# Designing a minibinder for a Fusobacterium head decoration protein

The target was a head decoration protein from Fusobacterium, and the binder was a helical miniprotein of 87 residues.

Target sequence: MNLVKNVATYDTKVLKISGPLGKNFTLKSGEKTIQAGQLLSYDKETGKLVKYAKDTKLAFTIALEDADATSGDVPVLVAVPGTVFNSAEVKGADLESDFNVVKELWENGIILEEVK

Starting binder: MSKKEALRVFKKMLKNGGVNMTRKFDLAGRLGKGDQEAAEELKELAASLEEPEDDGEFTEEDLNPKNVPFTYRVMAREVKKYLKSLS

The predicted pose of the binder on its target:
Amino acid sequence: MNLVKNVATYDTKVLKISGPLGKNFTLKSGEKTIQAGQLLSYDKETGKLVKYAKDTKLAFTIALEDADATSGDVPVLVAVPGTVFNSAEVKGADLESDFNVVKELWENGIILEEVK
Amino acid sequence: MSKKEALRVFKKMLKNGGVNMTRKFDLAGRLGKGDQEAAEELKELAASLEEPEDDGEFTEEDLNPKNVPFTYRVMAREVKKYLKSLS
Repeated sequence: MNLVKNVATYDTKVLKISGPLGKNFTLKSGEKTIQAGQLLSYDKETGKLVKYAKDTKLAFTIALEDADATSGDVPVLVAVPGTVFNSAEVKGADLESDFNVVKELWENGIILEEVK
Repeated sequence: MSKKEALRVFKKMLKNGGVNMTRKFDLAGRLGKGDQEAAEELKELAASLEEPEDDGEFTEEDLNPKNVPFTYRVMAREVKKYLKSLS
């Protein structure tokens, strides 16, 4: 029987392991679609969120839901301090090799864990 | 600094709850980039810390990803880069 295997497969796909409900921010018009787990940066000039970009932007938070800003700004629920994520489900960066992302998220109170 | 000494001082920094995580990230990241000032800062920091109890052999095996929490894994990766530069 593969009951344990099936349970483990389900568990390894959870995005948010624990933490507060989250807070709405604005996803900047033109960022198109994002999925839950998308790594986001804060654009200080506009006060809106954009996708993280290595070496040019700082990791700020992680999206908790899908969103589509193709035709304009949209609200998006994101993680707040105290949230723990499954590192395998975070999108938009190679967390195994991106030291700065892990550090920047930690400084914002957002923790990455490996689910095994 | 020798590989053995580097492992010892890194262990002291990681295990000491009085060294905040921001400091640990700063030193590890700079070490991985070959910052010699960071190496000296780590040695000075380690000299100010209490020695762990003497089963404290910290080897390269202790830096393997499966042996460290994910957050410390990125620091361990940077330290491994530094260790290779010491050969």

The site on the target included a helical stretch bearing Phe99, Val102, Lys103, Trp106 and Glu107, preceded by a loop from Leu95 to Asp98. Ser87, the strand residues Leu112 and Glu113, and the loop residue Glu114 completed it. The starting binder faced this surface with helices 2 and 4.

Nothing was measured in a lab: both the structures and the effect of each replacement were computed. Each variant was made from the running best, initially the starting binder, and compared with it.

Variant 1. With V74Q, predicted affinity fell sharply. Val74, on binder helix 4, had rested against the target's Phe99 and Val102, and with glutamine there the binder could not be placed reliably. A longer, polar side chain probably suited this hydrophobic spot poorly.

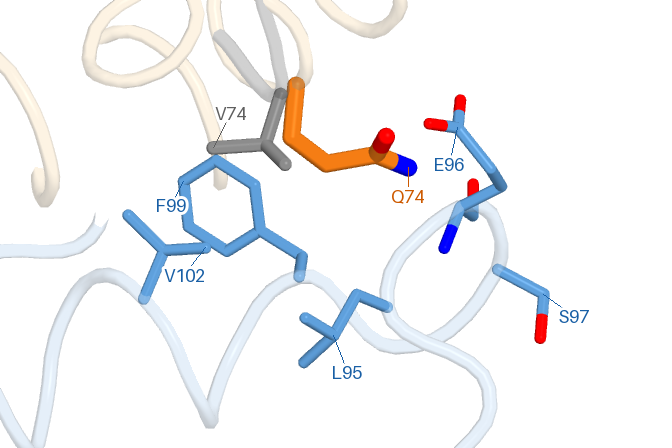
V74Q near target Leu95, Glu96, Ser97, Phe99 and Val102, with the old side chain gray, the new one orange and target residues blue. These views use one predicted model apiece and draw its polar contacts as dashes; a bond that most other predictions lack is treated as absent in the text.

Variant 2. M21V, on helix 2, brought a large fall in predicted affinity. The binder's Met21 had lain against target Trp106, and the variant had no dependable binding position. Valine is shorter and less comfortable in a helix, so it may have failed to reach the ring or unsettled the backbone.

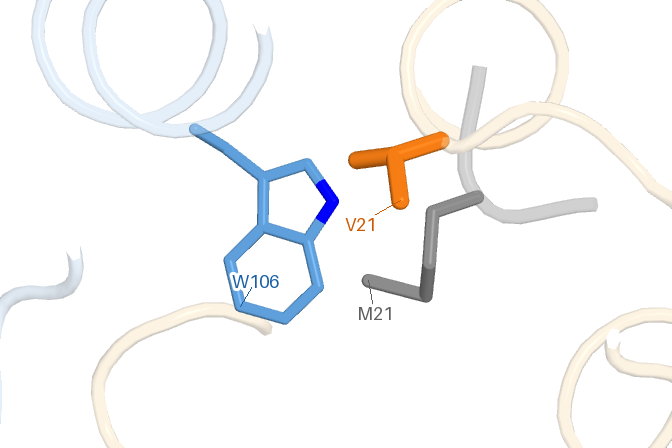
M21V beside target Trp106.

Variant 3. F25M lowered predicted affinity. Phe25, on binder helix 2, had spanned the target's Phe99, Val102, Lys103 and Trp106, whereas methionine left the complex uncertain. A flexible chain, although still hydrophobic, apparently could not stand in for the flat ring.

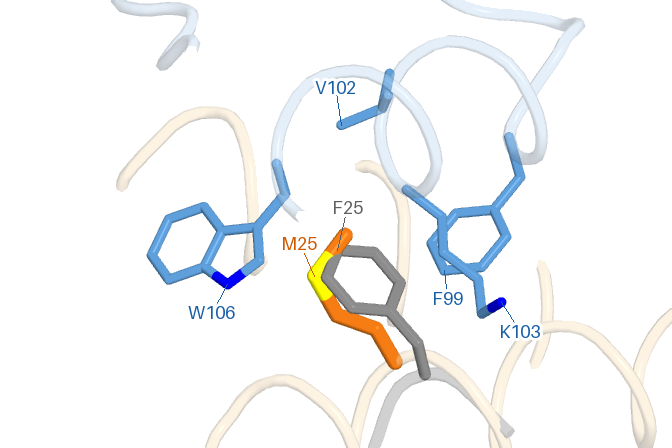
F25M with target Phe99, Val102, Lys103 and Trp106.

Variant 4. After G29S, predicted affinity fell steeply. Gly29, on binder helix 2, had only grazed target Phe99, yet with serine no trustworthy arrangement emerged. The helices may have approached too closely here to accept even a small polar side chain.

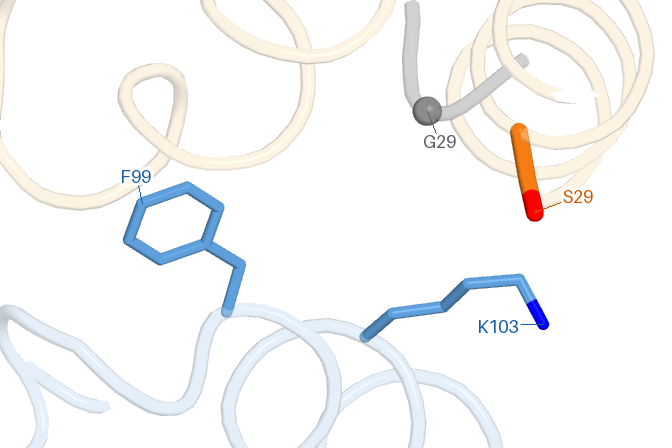
G29S near target Phe99 and Lys103.

Variant 5. V74T sent predicted affinity far down. The binder's valine had touched target Phe99 and Val102, while the variant's placement was unresolved. Threonine has nearly the same shape but trades a methyl for a hydroxyl, which suggested that polarity was the problem.

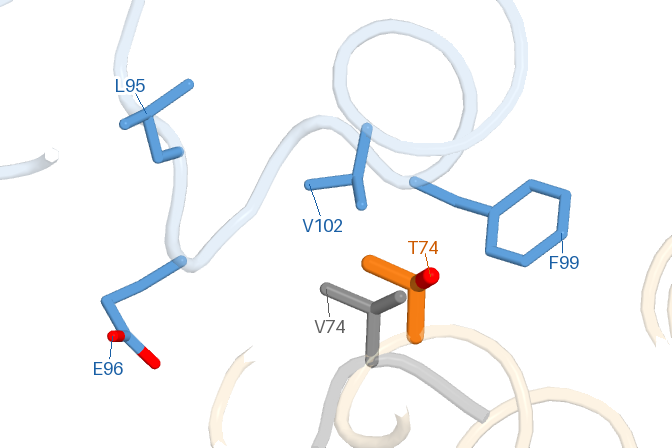
V74T among target Leu95, Glu96, Phe99 and Val102.

Variant 6. F25W caused a large drop in predicted affinity. The fit of binder Phe25 along the target helix, from Phe99 to Trp106, gave way to an ill-defined complex. Being aromatic was evidently not enough, and tryptophan's double ring may have been too bulky.

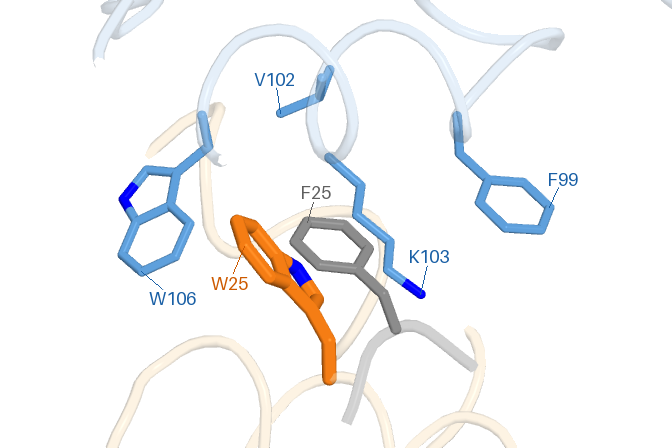
F25W with target Phe99, Val102, Lys103 and Trp106.

Variant 7. With E78D, on helix 4, predicted affinity fell a long way. The binder's Glu78 had leaned on target Phe99, and the variant yielded no reliable bound structure. Aspartate keeps the charge but is one carbon shorter, so reach may have mattered, as may its weaker tendency to form helices.

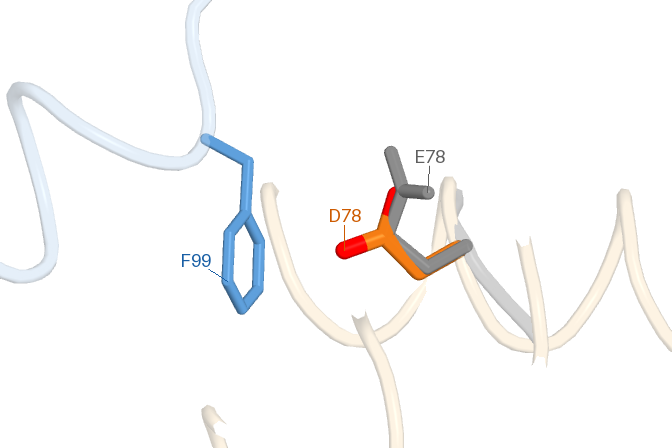
E78D beside target Phe99, with the variant laid onto the earlier design's pose.

Variant 8. A28I raised predicted affinity. On binder helix 2, Ala28 had scarcely reached target Phe99, whereas isoleucine settled against it, plausibly covering more of the hydrophobic ring. The binder's Arg77 also gained packing against target Glu96. This variant became the running best.

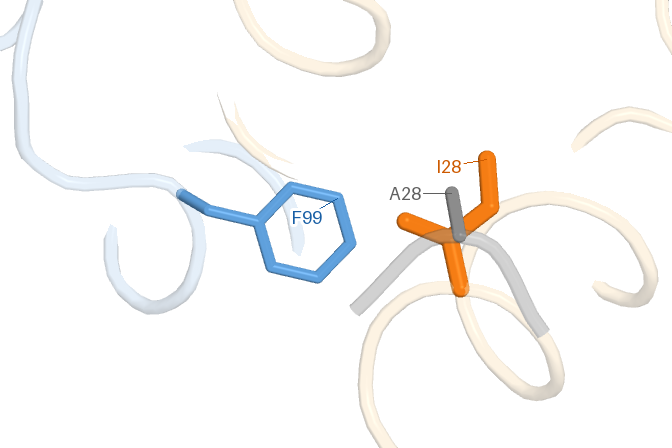
A28I beside target Phe99.

Variant 9. F25E made predicted affinity fall sharply. The binder lost the ring that had met target Phe99, Val102, Lys103 and Trp106, and its position became uncertain. Burying a charge on this largely nonpolar surface probably cost more than any pairing with Lys103 could repay.

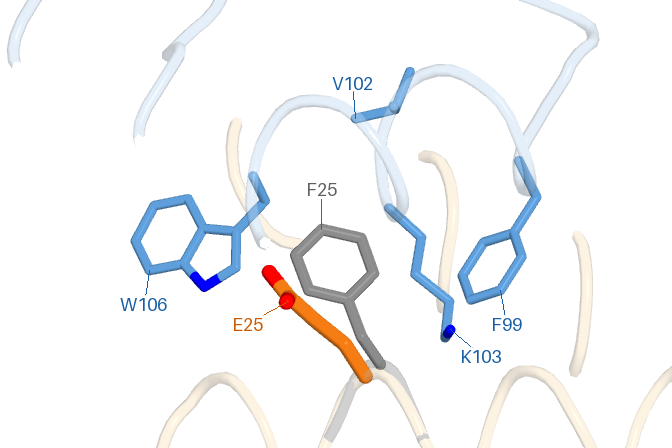
F25E laid onto the earlier design's pose, with target Phe99, Val102, Lys103 and Trp106.

Variant 10. With F70I, on helix 4, predicted affinity rose greatly. In the running best, binder Phe70 had touched target Ser87, Leu95, Glu96, Leu112, Glu113 and Glu114, and isoleucine kept all but Glu113 and Glu114. Binder Arg77 lost its salt bridge to Glu96 and came against target Ser97. The compact side chain may have seated the helix better, though the contacts alone did not explain so large a gain. F70I joined A28I in the running best.

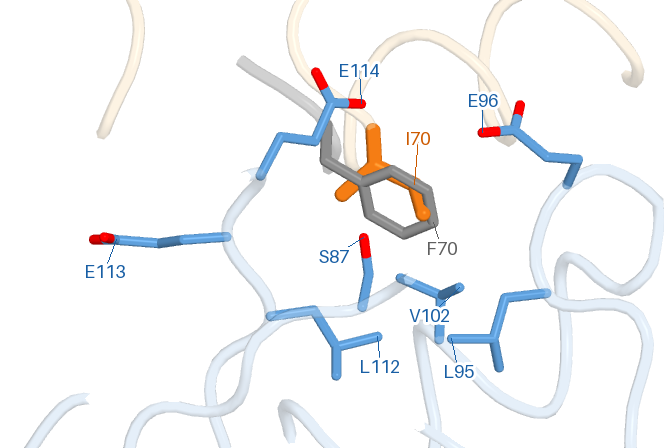
F70I among target Ser87, Leu95, Glu96, Val102, Leu112, Glu113 and Glu114.

Variant 11. N64S, in a binder loop, lowered predicted affinity. Neither asparagine nor serine made a lasting contact with the target, so the interface offered no explanation.

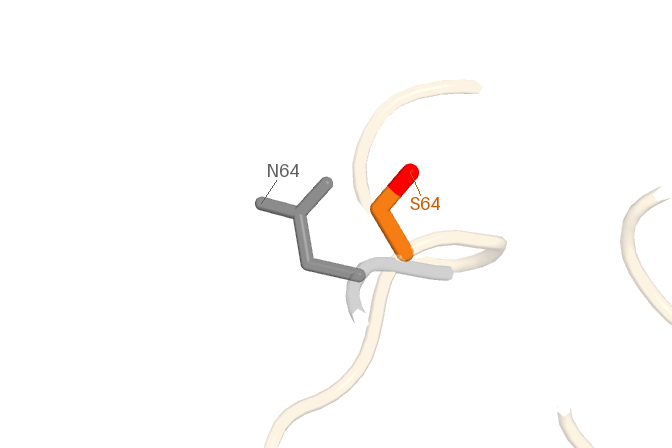
N64S, with no target residue close enough to draw.

Variant 12. Under L14M, predicted affinity fell. This position on binder helix 1 had no consistent target contact before or after, but binder Ile28 lost its contact with target Phe99. The replacement may have shifted the packing of the binder's own helices.

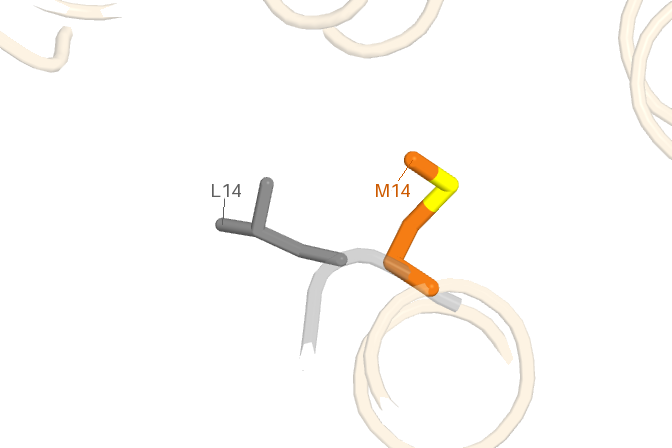
L14M, with no target residue near enough to show.

Variant 13. P65E left predicted affinity about level, and the running best stood. Neither proline nor glutamate in this binder loop steadily engaged the target. Binder Ile28 again slipped off target Phe99, so losing that contact did not always mean a fall.

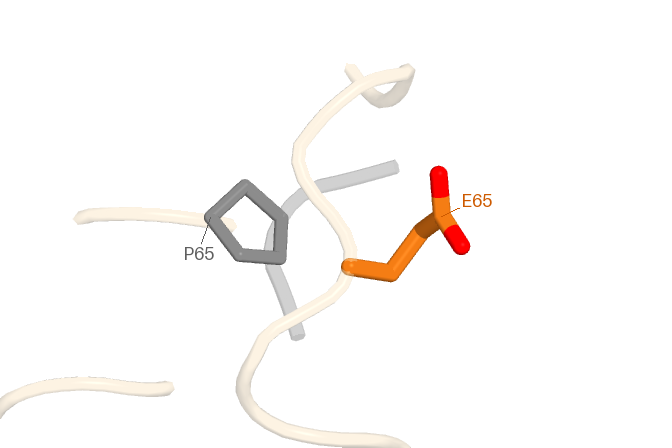
P65E, with the old binder laid onto the new pose and no target residue in drawing range.

Variant 14. F25L reduced predicted affinity. The binder's leucine still met target Phe99, Lys103 and Trp106 but no longer reached Val102. A new hydrogen bond from binder Thr22 to Trp106 did not make up the difference, suggesting that phenylalanine filled this surface more completely.

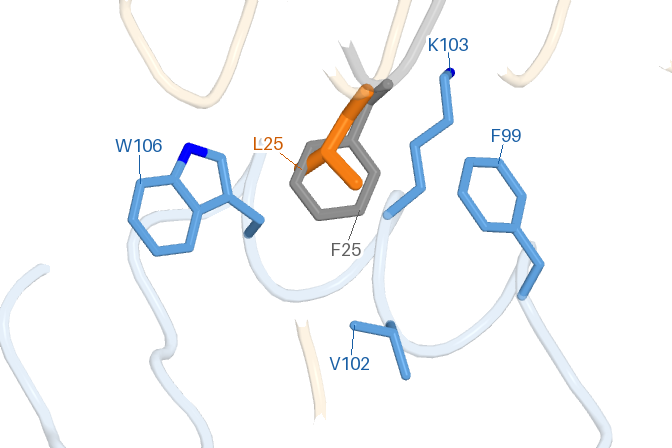
F25L with target Phe99, Val102, Lys103 and Trp106.

Variant 15. Q36E, E37A and E78Q came together, and predicted affinity fell. Positions 36 and 37, on binder helix 3, had no regular target contact in either form, while Gln78 lay against target Phe99 as glutamate had. The contacts did not account for the fall, and no single replacement could be blamed.

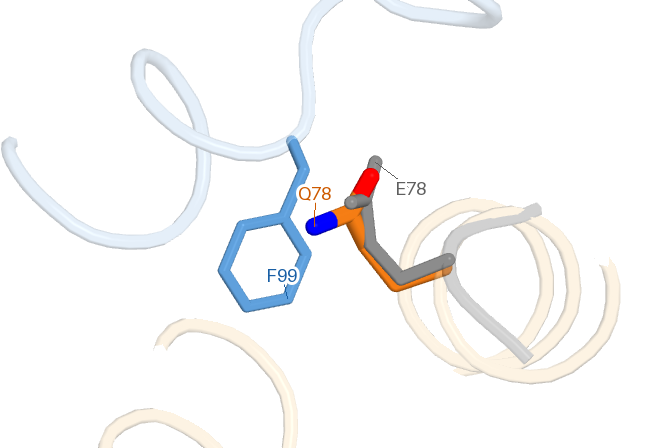
E78Q beside target Phe99.

Variant 16. G18E, N64S and E78Q came together, and predicted affinity rose. In a binder loop where Gly18 had made no stable contact, Glu18 reached target Trp106. Ser64 remained unengaged, and Gln78 kept the contact with target Phe99. Elsewhere, binder Ile70, Arg73 and Val74 gained packing against target Glu113, Glu96 and Ser97 respectively, while Ile28 left Phe99. Extra coverage of Trp106 was a plausible cause, since N64S and E78Q had appeared in losing variants, but G18E was never tested alone. All three were carried into the running best.

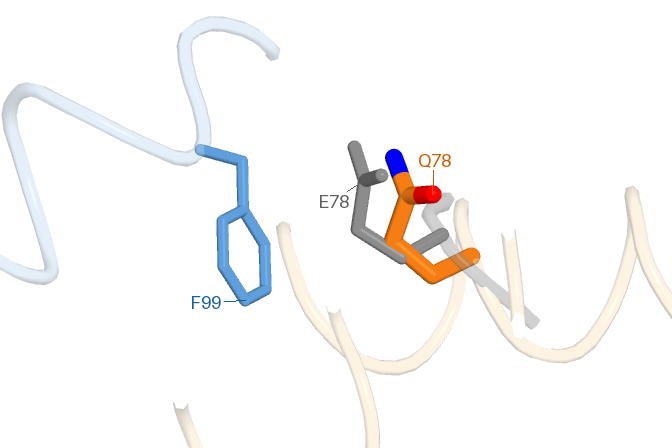
E78Q with target Phe99.

Variant 17. V74T, now made in the updated running best, cut predicted affinity heavily. Binder Val74 had touched target Ser97, Phe99 and Val102. Threonine lost Val102 and lay along Glu96, Ser97, Asp98 and Phe99, while binder Met75 also met Phe99. This drift toward the polar loop fitted the idea that the spot beside Val102 needed a nonpolar partner.

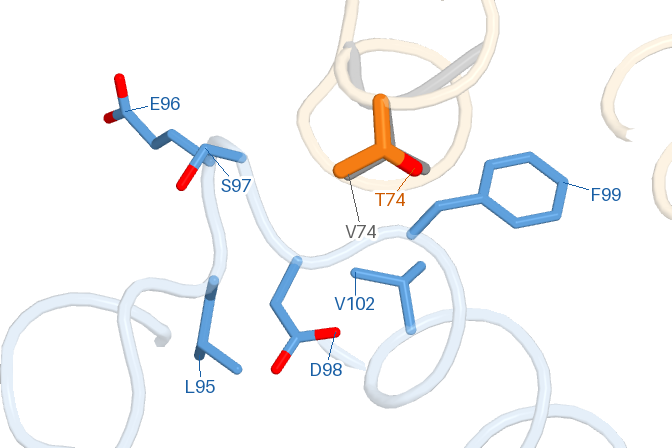
V74T among target Leu95, Glu96, Ser97, Asp98, Phe99 and Val102.

Variant 18. With F25Y, predicted affinity fell steeply. Binder Phe25 had covered target Phe99, Val102, Lys103 and Trp106, but tyrosine produced no convincing complex. Its added hydroxyl presumably lacked either room or a hydrogen-bonding partner.

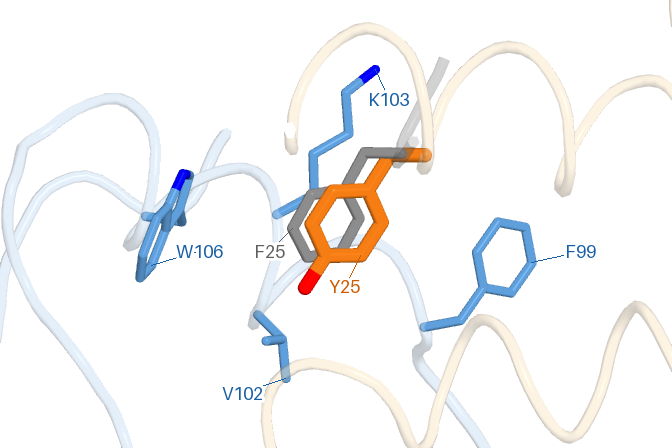
F25Y with target Phe99, Val102, Lys103 and Trp106.

Variant 19. I70D led to a large fall in predicted affinity. Binder Ile70 had nestled among target Ser87, Glu96, Leu112, Glu113 and Glu114, and the aspartate version could not be positioned with confidence. It likely gave up hydrophobic contact with Leu112 while being repelled by the surrounding glutamates.

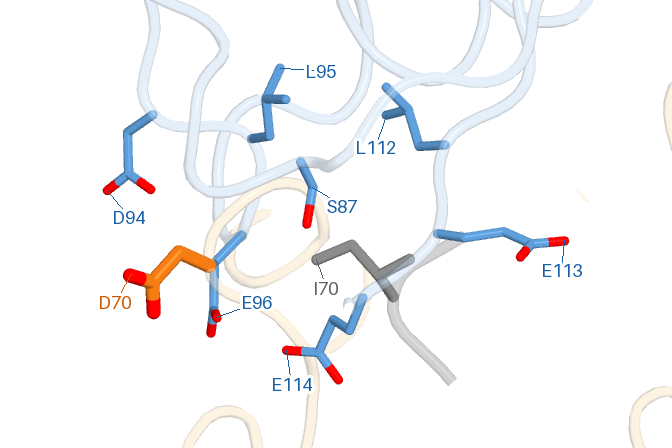
I70D laid onto the earlier design's pose, with target Ser87, Asp94, Leu95, Glu96, Leu112, Glu113 and Glu114.

The best design overall was variant 16, carrying G18E, A28I, N64S, F70I and E78Q. Its predicted affinity was far above that of the starting binder, and its interface was modelled with confidence.

Final binder: MSKKEALRVFKKMLKNGEVNMTRKFDLIGRLGKGDQEAAEELKELAASLEEPEDDGEFTEEDLSPKNVPITYRVMARQVKKYLKSLS

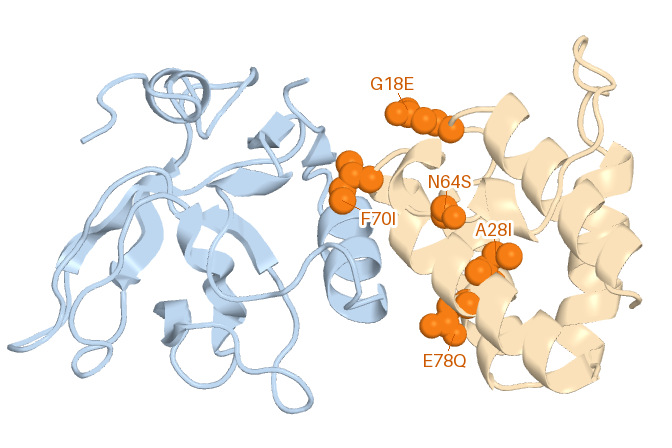
The whole final complex, with the target pale blue, the binder pale orange and side chains that differ from the start as orange spheres.

Taken together, the predictions favored closely fitted nonpolar side chains over the target's Phe99, Val102 and Trp106. Binder position 25 did best with phenylalanine, which beat methionine, leucine, tryptophan, tyrosine and glutamate. Position 74 preferred valine to both polar alternatives, and position 21 preferred methionine to valine beside Trp106. Near Phe99, the predictions favored glycine at 29 and the length of glutamate or glutamine at 78. Isoleucine at 28 helped when introduced, although its contact did not persist.

Toward the target's Leu112 and its acidic neighbors, the predictions favored a compact hydrophobic residue, isoleucine, at binder position 70. In the final model, binder Arg73 formed salt bridges with target Glu96 and Glu114, Arg77 rested on target Ser97, and Glu18 touched target Trp106, though none of these positions was tested alone. The predictions argued against polar groups at 74, negative charge at 70, shorter side chains at 21 and 78, serine at 29, and even close relatives of phenylalanine at 25.